# A nanobody against a Caldilineaceae nucleotidyltransferase family protein

Our starting design was a nanobody that lay across the helices and loops of a nucleotidyltransferase family protein from a Caldilineaceae bacterium, using all three CDRs and part of its framework. Nothing here was measured: structures and outcomes alike were computed.

Target sequence: MIQENAFAAVLDALNALEIPYMIVGSYASNYWGRPRMTHDADLVVELNASQATDPAQRLADEFHAPDFVIQEAAERGNHFNAIHLDTSFKIDFWLRKQTDYEEICFSRRVLGTMFERKVWLTSAEDIILSKLLWYKMSPVLDRQLQWDCLVDDGVNTTVVNKPKLLERIG

Starting nanobody: QVQLVESGGGLVQAGGSLRLSCAASGFPFDSYHMYWYRQAPGKEREWVAAINKSGDRAEYADSVKGRFTISRDNAKNTVYLQMNSLKPEDTAVYYCYVYQRTSYWGQGTQVTVSA

Predicted complex (target, then binder):
Amino acid sequence: MIQENAFAAVLDALNALEIPYMIVGSYASNYWGRPRMTHDADLVVELNASQATDPAQRLADEFHAPDFVIQEAAERGNHFNAIHLDTSFKIDFWLRKQTDYEEICFSRRVLGTMFERKVWLTSAEDIILSKLLWYKMSPVLDRQLQWDCLVDDGVNTTVVNKPKLLERIG
Amino acid sequence: QVQLVESGGGLVQAGGSLRLSCAASGFPFDSYHMYWYRQAPGKEREWVAAINKSGDRAEYADSVKGRFTISRDNAKNTVYLQMNSLKPEDTAVYYCYVYQRTSYWGQGTQVTVSA
């Protein structure tokens, strides 16, 4: 897939530069659940503003992600995107927040295989926790409906370590 | 020496159109993606549009999508921004931009959209 080649190029740059990251969002859900087509790519990254130039220079031939954009996102603890200009494929980079929750989730990232490479991903349990926190913000959903929505989102509940998940919730 | 010189800014009524030009020199223009940014008074600089090296693909900020068109003429070393259906919120200094190992900015051209 042309989109997979663009995402793989970003992952190769992060691995080569040893920038800590984890795949989140739809690609992580597909890895742990039922695979389906997705057009969105999301990464959580840990980098400071002084580290912006190297990834920007590695990506500049194919992507829109200049160093001042990365630098400003890192200074604010915000996000930026890299747009693969020849395909319009967009990769969203989320700067890891300095909260206890975000730090613990990042520390629990796992090494997996995607695009014939070793890549870092958020854990299956933390995908479920993230989705539950999103549903908790919805005033109309209850806990059973929230679990059914996770199944509909393609989360494979058979790979989830329920004791680990319950520990993380509680 | 990289130089980017914008032109075509001015005062226009809401709903009107303007076409910006950016003349580029001092680098191999057709080997680089080109960009437009803008900055309104008291606000941060924001990305507006990008065009790839060959000019066959373009990307836009959501706030201008469908109204603005970026294009380039590699024979003339020039990038353009066609701005249609202009709104007062589009009032800003517009900058031509290239990333060549570091950021290079034009001096900017003022666009003012009156109600």
């Amino acid at each position: 897939m042309i989109q997979e080649n663009a995402f793989a190029a970003v992952l190769d740059a992060l691995n080569a530069l040893e920038i800590p990251y984890m795949i989140v969002g739809s690609y992580a859900s597909n890895y742990w659940g039922r695979p389906r087509m997705t057009h969105d790519a999301d990464l959580v990254v840990e980098l400071n503003a002084s580290q912006a130039t190297d990834p920007a220079q590695r990506l500049a031939d194919e992507f829109h992600a200049p160093d001042f954009v990365i630098q400003e996102a890192a200074e604010r603890g915000n996000h930026f995107n890299a747009i693969h200009l020849d395909t319009s494929f967009k990769i969203d980079f989320w700067l890891r927040k300095q909260t206890d929750y975000e730090e613990i989730c990042f520390s629990r990232r796992v090494l997996g295989t995607m695009f014939e490479r070793k890549v870092w991903l958020t854990s299956a349990e933390d995908i479920i926790l993230s989705k539950l926190l999103w549903y908790k913000m919805s005033p109309v959903l209850d806990r059973q409906l929230q679990w059914d929505c996770l199944v509909d989102d393609g989360v494979n509940t058979t790979v989830v370590n329920k004791p680990k998940l319950l520990e993380r919730i509680g | 020496q990289v130089q980017l010189v914008e032109s075509g800014g001015g005062l226009v009524q809401a709903g009107g159109s303007l076409r910006l030009s950016c003349a580029a020199s001092g680098f191999p223009f057709d080997s680089y993606h080109m960009y437009w940014y803008r900055q309104a008074p008291g606000k941060e600089r924001e990305w507006v549009a990008a065009i790839n090296k060959s000019g066959d693909r373009a990307e836009y900020a959501d706030s201008v999508k469908g109204r603005f068109t970026i294009s380039r003429d590699n024979a003339k070393n020039t990038v353009y921004l066609q701005m249609n259906s202009l709104k007062p919120e589009d009032t800003a200094v517009y900058y031509c931009y290239v990333y060549q190992r570091t950021s290079y900015w034009g001096q900017g051209t003022q666009v003012t959209v009156s109600a």

Numbering runs sequentially along each chain, without an antibody scheme.

In CDR1, H33 and Y35 met target loop residues D61, H64 and L85. In CDR2, K53 formed a salt bridge with target D61, N52 and R57 hydrogen-bonded to target D86, and E59 rested on the target's strand residue I83. In CDR3, Y97 covered target P66 and F68, while Y99 lay among the target's helical residues A56, Q57, A60 and D67. Framework residues Y37, E44, W47 and W105 completed the interface.

A script chose the substitutions, making each variant from the best design so far, which we will call the working design.

## Y35N/K53R

With Y35N/K53R, predicted affinity decreased. Y35 in CDR1 had leaned on target H64, and K53 in CDR2 had paired with target D61. The variant could not be placed reliably, so there were no new contacts to compare. Losing the ring or reshaping the salt bridge could each have been costly, and the starting design stayed.

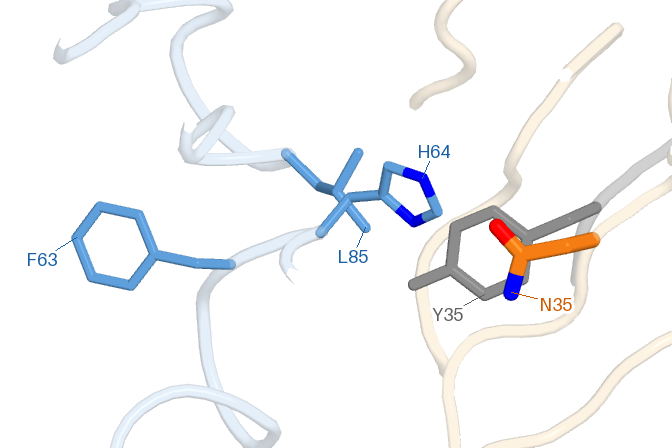
Binder substitution Y35N is shown with the old side chain in gray, the new one in orange, and target F63, H64 and L85 in blue. Here and below, any dashes link polar atoms that lie close in one sampled model; some don't hold up in repeat predictions, and the text doesn't count them.

## Y35H/R57K/Y99W

Y35H/R57K/Y99W, one substitution in each CDR, was predicted to be strongly deleterious. Y35 had touched target H64, R57 had bonded to the backbone of target D86, and Y99 had bonded to target D67. No trustworthy complex emerged. Tryptophan may have been too bulky beside the target helices, but its effect could not be separated from the others, and none was kept.

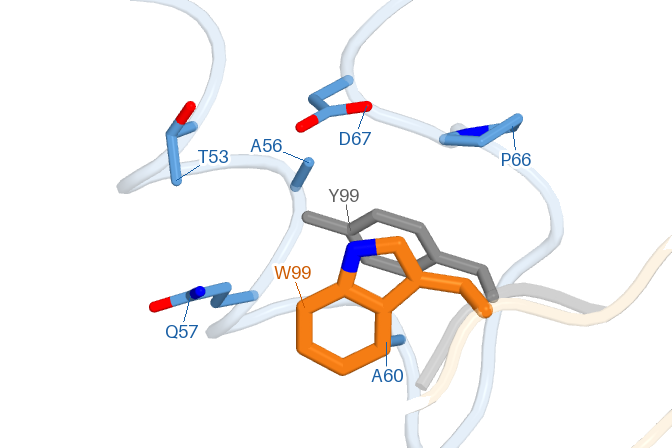
Y99W is shown near target A56, Q57, A60 and D67, with the variant laid onto the earlier design's pose.

## D30S/E59I

Predicted affinity increased with D30S/E59I. Position 30 in CDR1 made no lasting contact before or after. In CDR2, isoleucine gave up the glutamate's hydrogen bond to target S88, stayed against target I83 and S88, and also reached target L85. Elsewhere, binder K53 lost its bond to the backbone of target D61.

A nonpolar side chain plausibly suited this greasy patch better than a carboxylate, which is costly to take out of water, although D30S may also have contributed. The pair entered the working design.

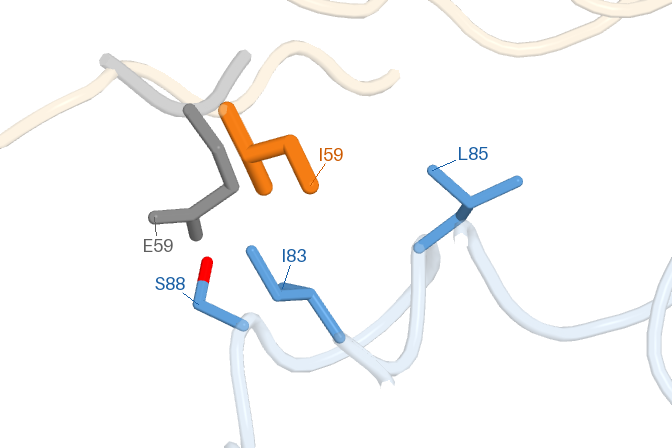
E59I is shown beside target I83, L85 and S88.

## A50L/I59L/Y97F

A50L/I59L/Y97F brought a large decrease in predicted affinity and was dropped. In CDR2, A50 had only grazed target L85, which I59 also contacted, and in CDR3, Y97 had covered target P66 and F68. The variant's placement was uncertain. Leucine at 50 might have crowded the target loop, but the altered branching at 59 and the missing hydroxyl at 97 remained possible causes.

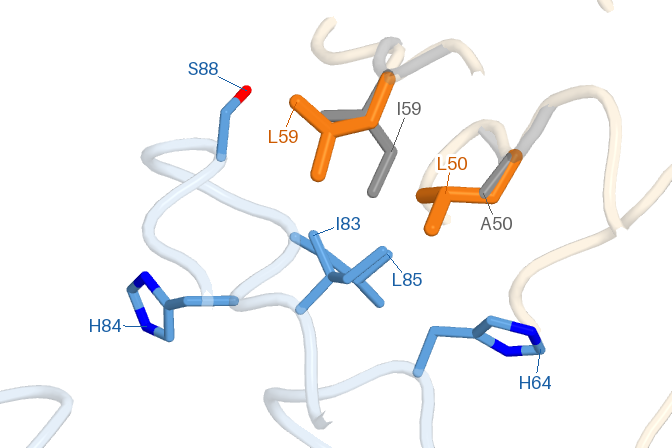
I59L and A50L are shown near target H64, I83, L85 and S88, superimposed on the earlier design's pose.

## R101D

On its own, R101D in CDR3 was predicted to be beneficial. Both residues hydrogen-bonded to target Q57 through their backbone, so the visible differences lay elsewhere. Binder Y99 and the backbone of binder Q100 gained bonds to target Q57, while binder R57 lost its bond to the backbone of target D86. The charge reversal may have helped indirectly, by letting CDR3 settle against the helix. It was carried forward.

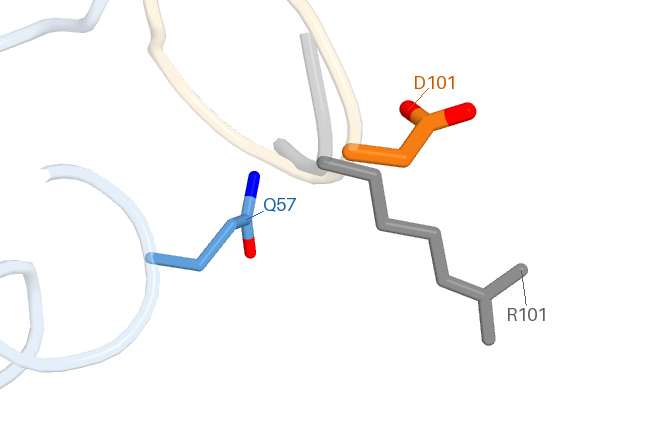
R101D is shown next to target Q57.

## Y32R/H33L/Y99Q/T102G

Y32R/H33L/Y99Q/T102G increased predicted affinity. In CDR1, R32 reached target A60, where the tyrosine had made no consistent contact. H33 had bonded to the backbone of target D61 and touched target L85. L33 instead nestled among target D61, E62, F63 and L85, with a backbone-to-backbone bond to target A60.

In CDR3, Q99 covered less of the target than tyrosine had, but bonded to both the side chain and the backbone of target D67. Position 102 stayed peripheral. Binder N52 gained contacts with target L85 and D86, while framework Y37 and W47 let go of target H64 and I83, respectively.

Leucine plausibly fitted the loop well, and glutamine's amide can both donate and accept hydrogen bonds. The credit belonged to the group, however, and all four were kept.

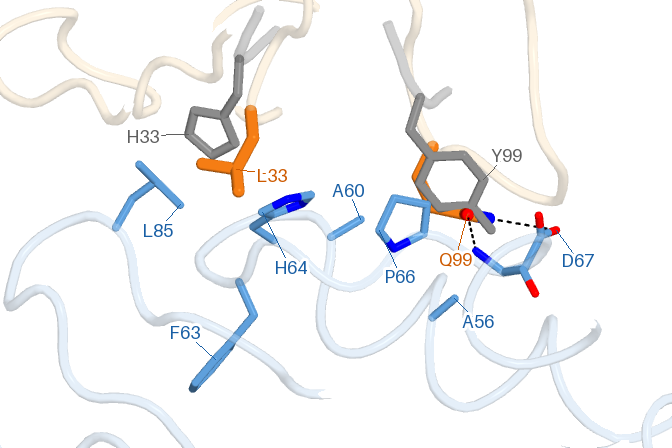
Y99Q and H33L are shown among target A56, A60, F63, D67 and L85.

## Y97N

The single substitution Y97N sharply decreased predicted affinity. The CDR3 tyrosine had lain against target P66 and F68, and with asparagine no dependable binding arrangement was found. A short polar amide was probably a poor partner for those nonpolar rings. The working design retained Y97.

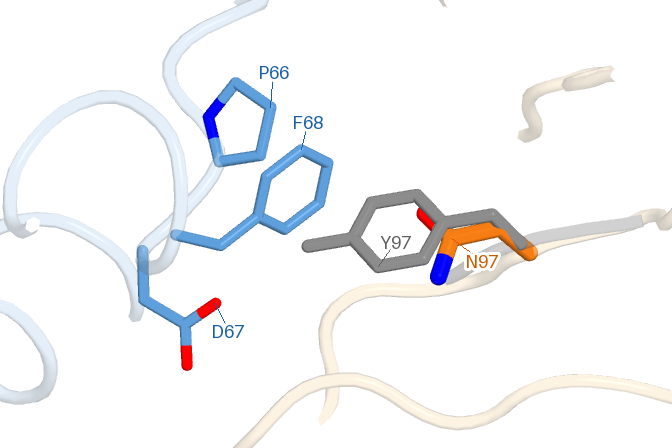
Y97N is shown beside target P66, D67 and F68.

## Y97I/Q99H/Q100H/D101L

Y97I/Q99H/Q100H/D101L, all in CDR3, was predicted to be roughly neutral. I97 only brushed target F68, and H99 kept the helical packing without glutamine's bonds to target D67. Position 100 remained marginal, while L101 made a backbone bond to target Q57. Elsewhere, binder Y37 bonded to target H64 and binder R45 paired with target E72, although CDR2 lost contacts with target H64 and S88.

The gains may have offset the losses. In this company, neither a ring at 97 nor glutamine at 99 was indispensable. The working design did not change.

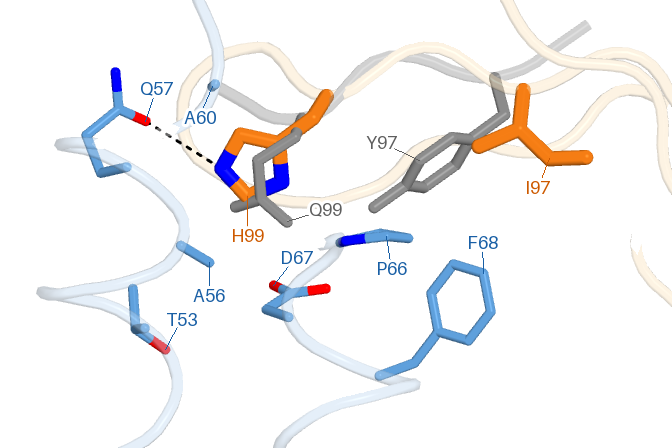
Q99H and Y97I are shown with target A56, Q57, A60, P66, D67 and F68.

## L33F/R57K/D101N

For L33F/R57K/D101N, the prediction was strongly deleterious, and the variant was set aside. L33 had sat between target residues 61–63 and L85, binder R57 had bonded to target D86 and S88, and D101 had hardly reached the target. Phenylalanine may have overfilled the space at 33, but without a credible complex that remained a guess.

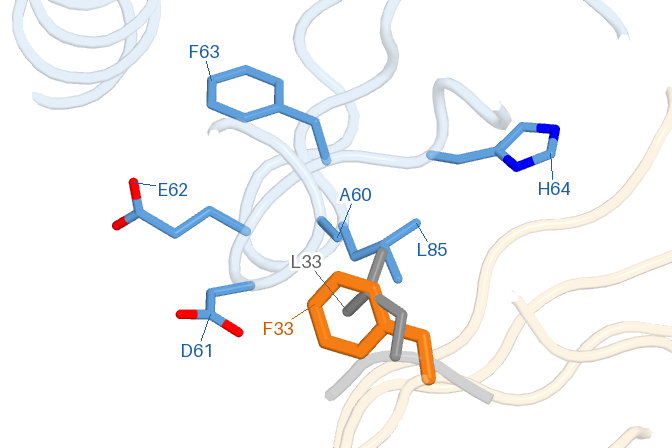
L33F is shown among target D61, E62, F63 and L85.

## R57K/I59M/Q100L

R57K/I59M/Q100L was predicted to be beneficial and became the working design. In CDR2, K57 stayed against target D86 without arginine's hydrogen bonds, and M59 kept target I83 and L85 while releasing target H64. Position 100 in CDR3 still only skimmed target Q57. Binder A50 now packed against target L85, and the backbone of binder S103 bonded to target D67.

Flexible methionine may have eased the fit while lysine preserved a positive charge beside an aspartate, though no substitution was isolated. R57K had already appeared in two variants predicted to be deleterious, which shows how little a group's result says about one member.

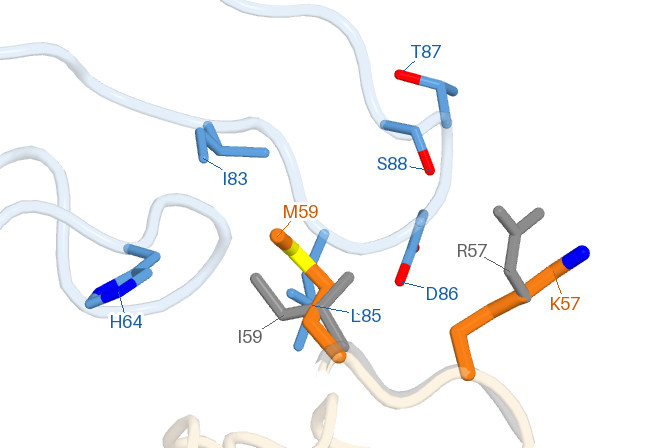
I59M and R57K are shown near target H64, I83, L85, D86 and S88.

## Q99Y

Q99Y, a return to the starting residue, caused a large decrease in predicted affinity. Tyrosine touched more of the target, adding Q57 and P66, and still bonded to the side chain of target D67. Binder R32 even gained a salt bridge to target D61, and binder D101 a backbone bond to target Q57. However, position 99 lost its bond to the backbone of target D67, and binder S103 lost its bonds to that same residue.

The ring probably disrupted the polar network around target D67. Histidine had been tolerated in an earlier combination, so the cost may have depended on the rest of CDR3. Q99 stayed.

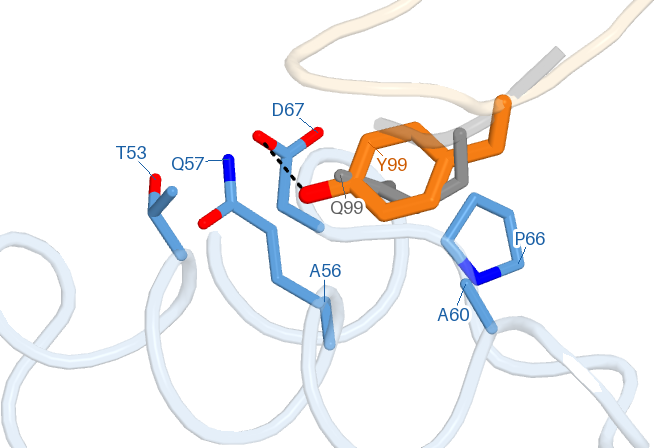
Q99Y is shown with target A56, Q57, A60, P66 and D67.

## L33W/A50K/L100F

Predicted affinity decreased steeply with L33W/A50K/L100F. L33 in CDR1 and A50 in CDR2 had both pressed on target L85, whereas L100 had been at the fringe. No convincing placement was obtained. A large ring and a long charged chain may have been too much to fit around that target leucine, and nothing was carried forward.

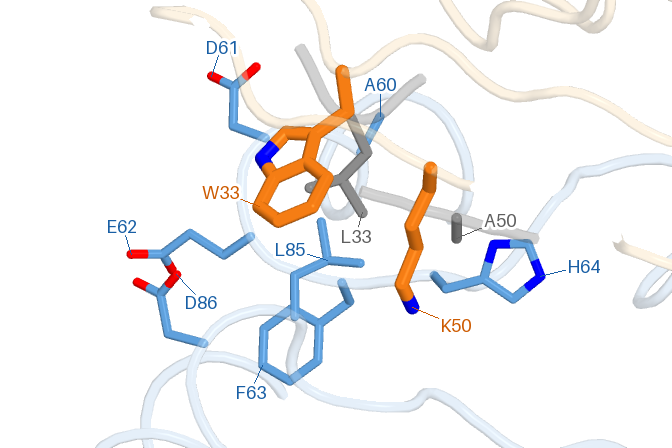
L33W and A50K are shown near target D61, F63, H64, L85 and D86.

## L33Y/Y97P/D101N/G102A

L33Y/Y97P/D101N/G102A was predicted to be highly deleterious and was discarded. It replaced L33, which faced the target loops, and Y97, which faced target P66 and F68, along with two lightly engaged CDR3 residues. The modelled complex was too uncertain to read. Extra bulk at 33 and proline's constraint on the backbone were both plausible causes.

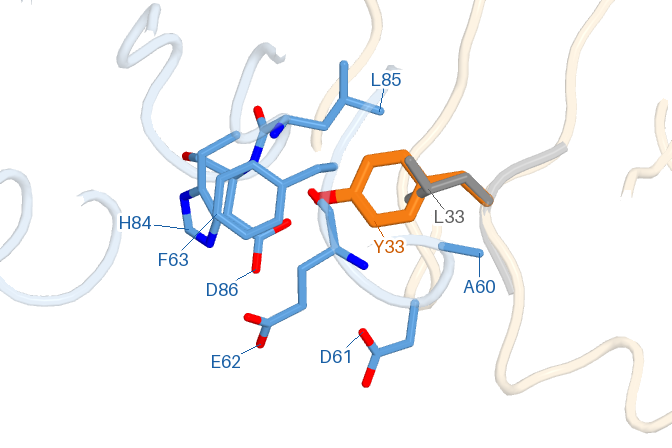
L33Y is shown near target D61, E62, F63 and L85, overlaid on the earlier design's pose.

## L100N/D101S/S103N

The CDR3 variant L100N/D101S/S103N greatly decreased predicted affinity. Position 100 lost its faint contact with target Q57, and position 101 stayed marginal. N103 still bonded to target D67, but no longer through its own backbone. Binder Q99 lost its bond to the side chain of target D67, and binder A50 and K53 lost packing on target L85 and D61.

New links from binder R32 to target D61 and from Q99 to the backbone of target A56 apparently did not compensate. Disturbance around target D67 was again a reasonable inference, and the working design stood.

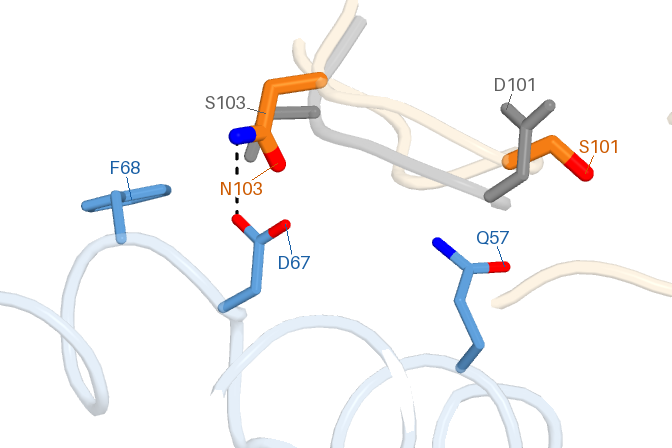
S103N and D101S are shown beside target Q57, D67 and F68.

## S31W/Y35K/S103F

With S31W/Y35K/S103F, predicted affinity decreased by a wide margin. In CDR1, S31 had scarcely met target D61 and Y35 had rested on target H64, while S103 in CDR3 had bonded to target D67. The variant had no reliable orientation on the target. Losing the ring at 35 or the hydroxyl at 103 could have mattered, as could the bulk at 31. None was retained.

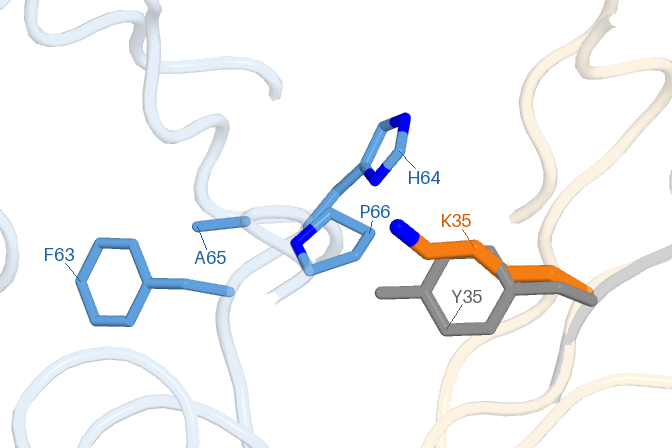
Y35K is shown near target F63, H64, A65 and P66, with the variant placed on the earlier design's pose.

## The resulting design

The best design overall carried D30S/Y32R/H33L/R57K/E59M/Y99Q/Q100L/R101D/T102G. Its predicted affinity was far higher than at the start, and its interface was modelled with confidence.

Final nanobody: QVQLVESGGGLVQAGGSLRLSCAASGFPFSSRLMYWYRQAPGKEREWVAAINKSGDKAMYADSVKGRFTISRDNAKNTVYLQMNSLKPEDTAVYYCYVQLDGSYWGQGTQVTVSA

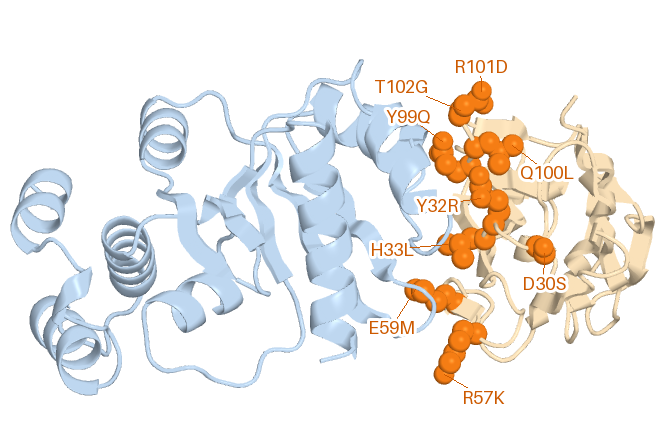
The whole final complex is shown with the target in pale blue, the binder in pale orange, and side chains that differ from the start as orange spheres.

## What this target wanted from a binder

Around target I83 and L85, the predictions favored nonpolar, nonaromatic side chains: leucine at binder position 33, a small alanine at 50, and methionine or isoleucine at 59. Beside them, target D86 was met by binder N52 and a positive residue at 57.

At target D67, they favored compact hydrogen-bonding partners, binder Q99 and S103. Target H64, P66 and F68 were covered by the binder's aromatic Y35, Y37, W47, Y97 and W105. At the edge, aspartate was preferred to arginine at binder position 101.

The clearest things to avoid, each tested alone, were asparagine at 97 and tyrosine at 99 once the network around target D67 had formed. With less certainty, because they came in groups, the predictions also disfavored large aromatics at 33, larger residues at 50, and replacements of Y35 or S103.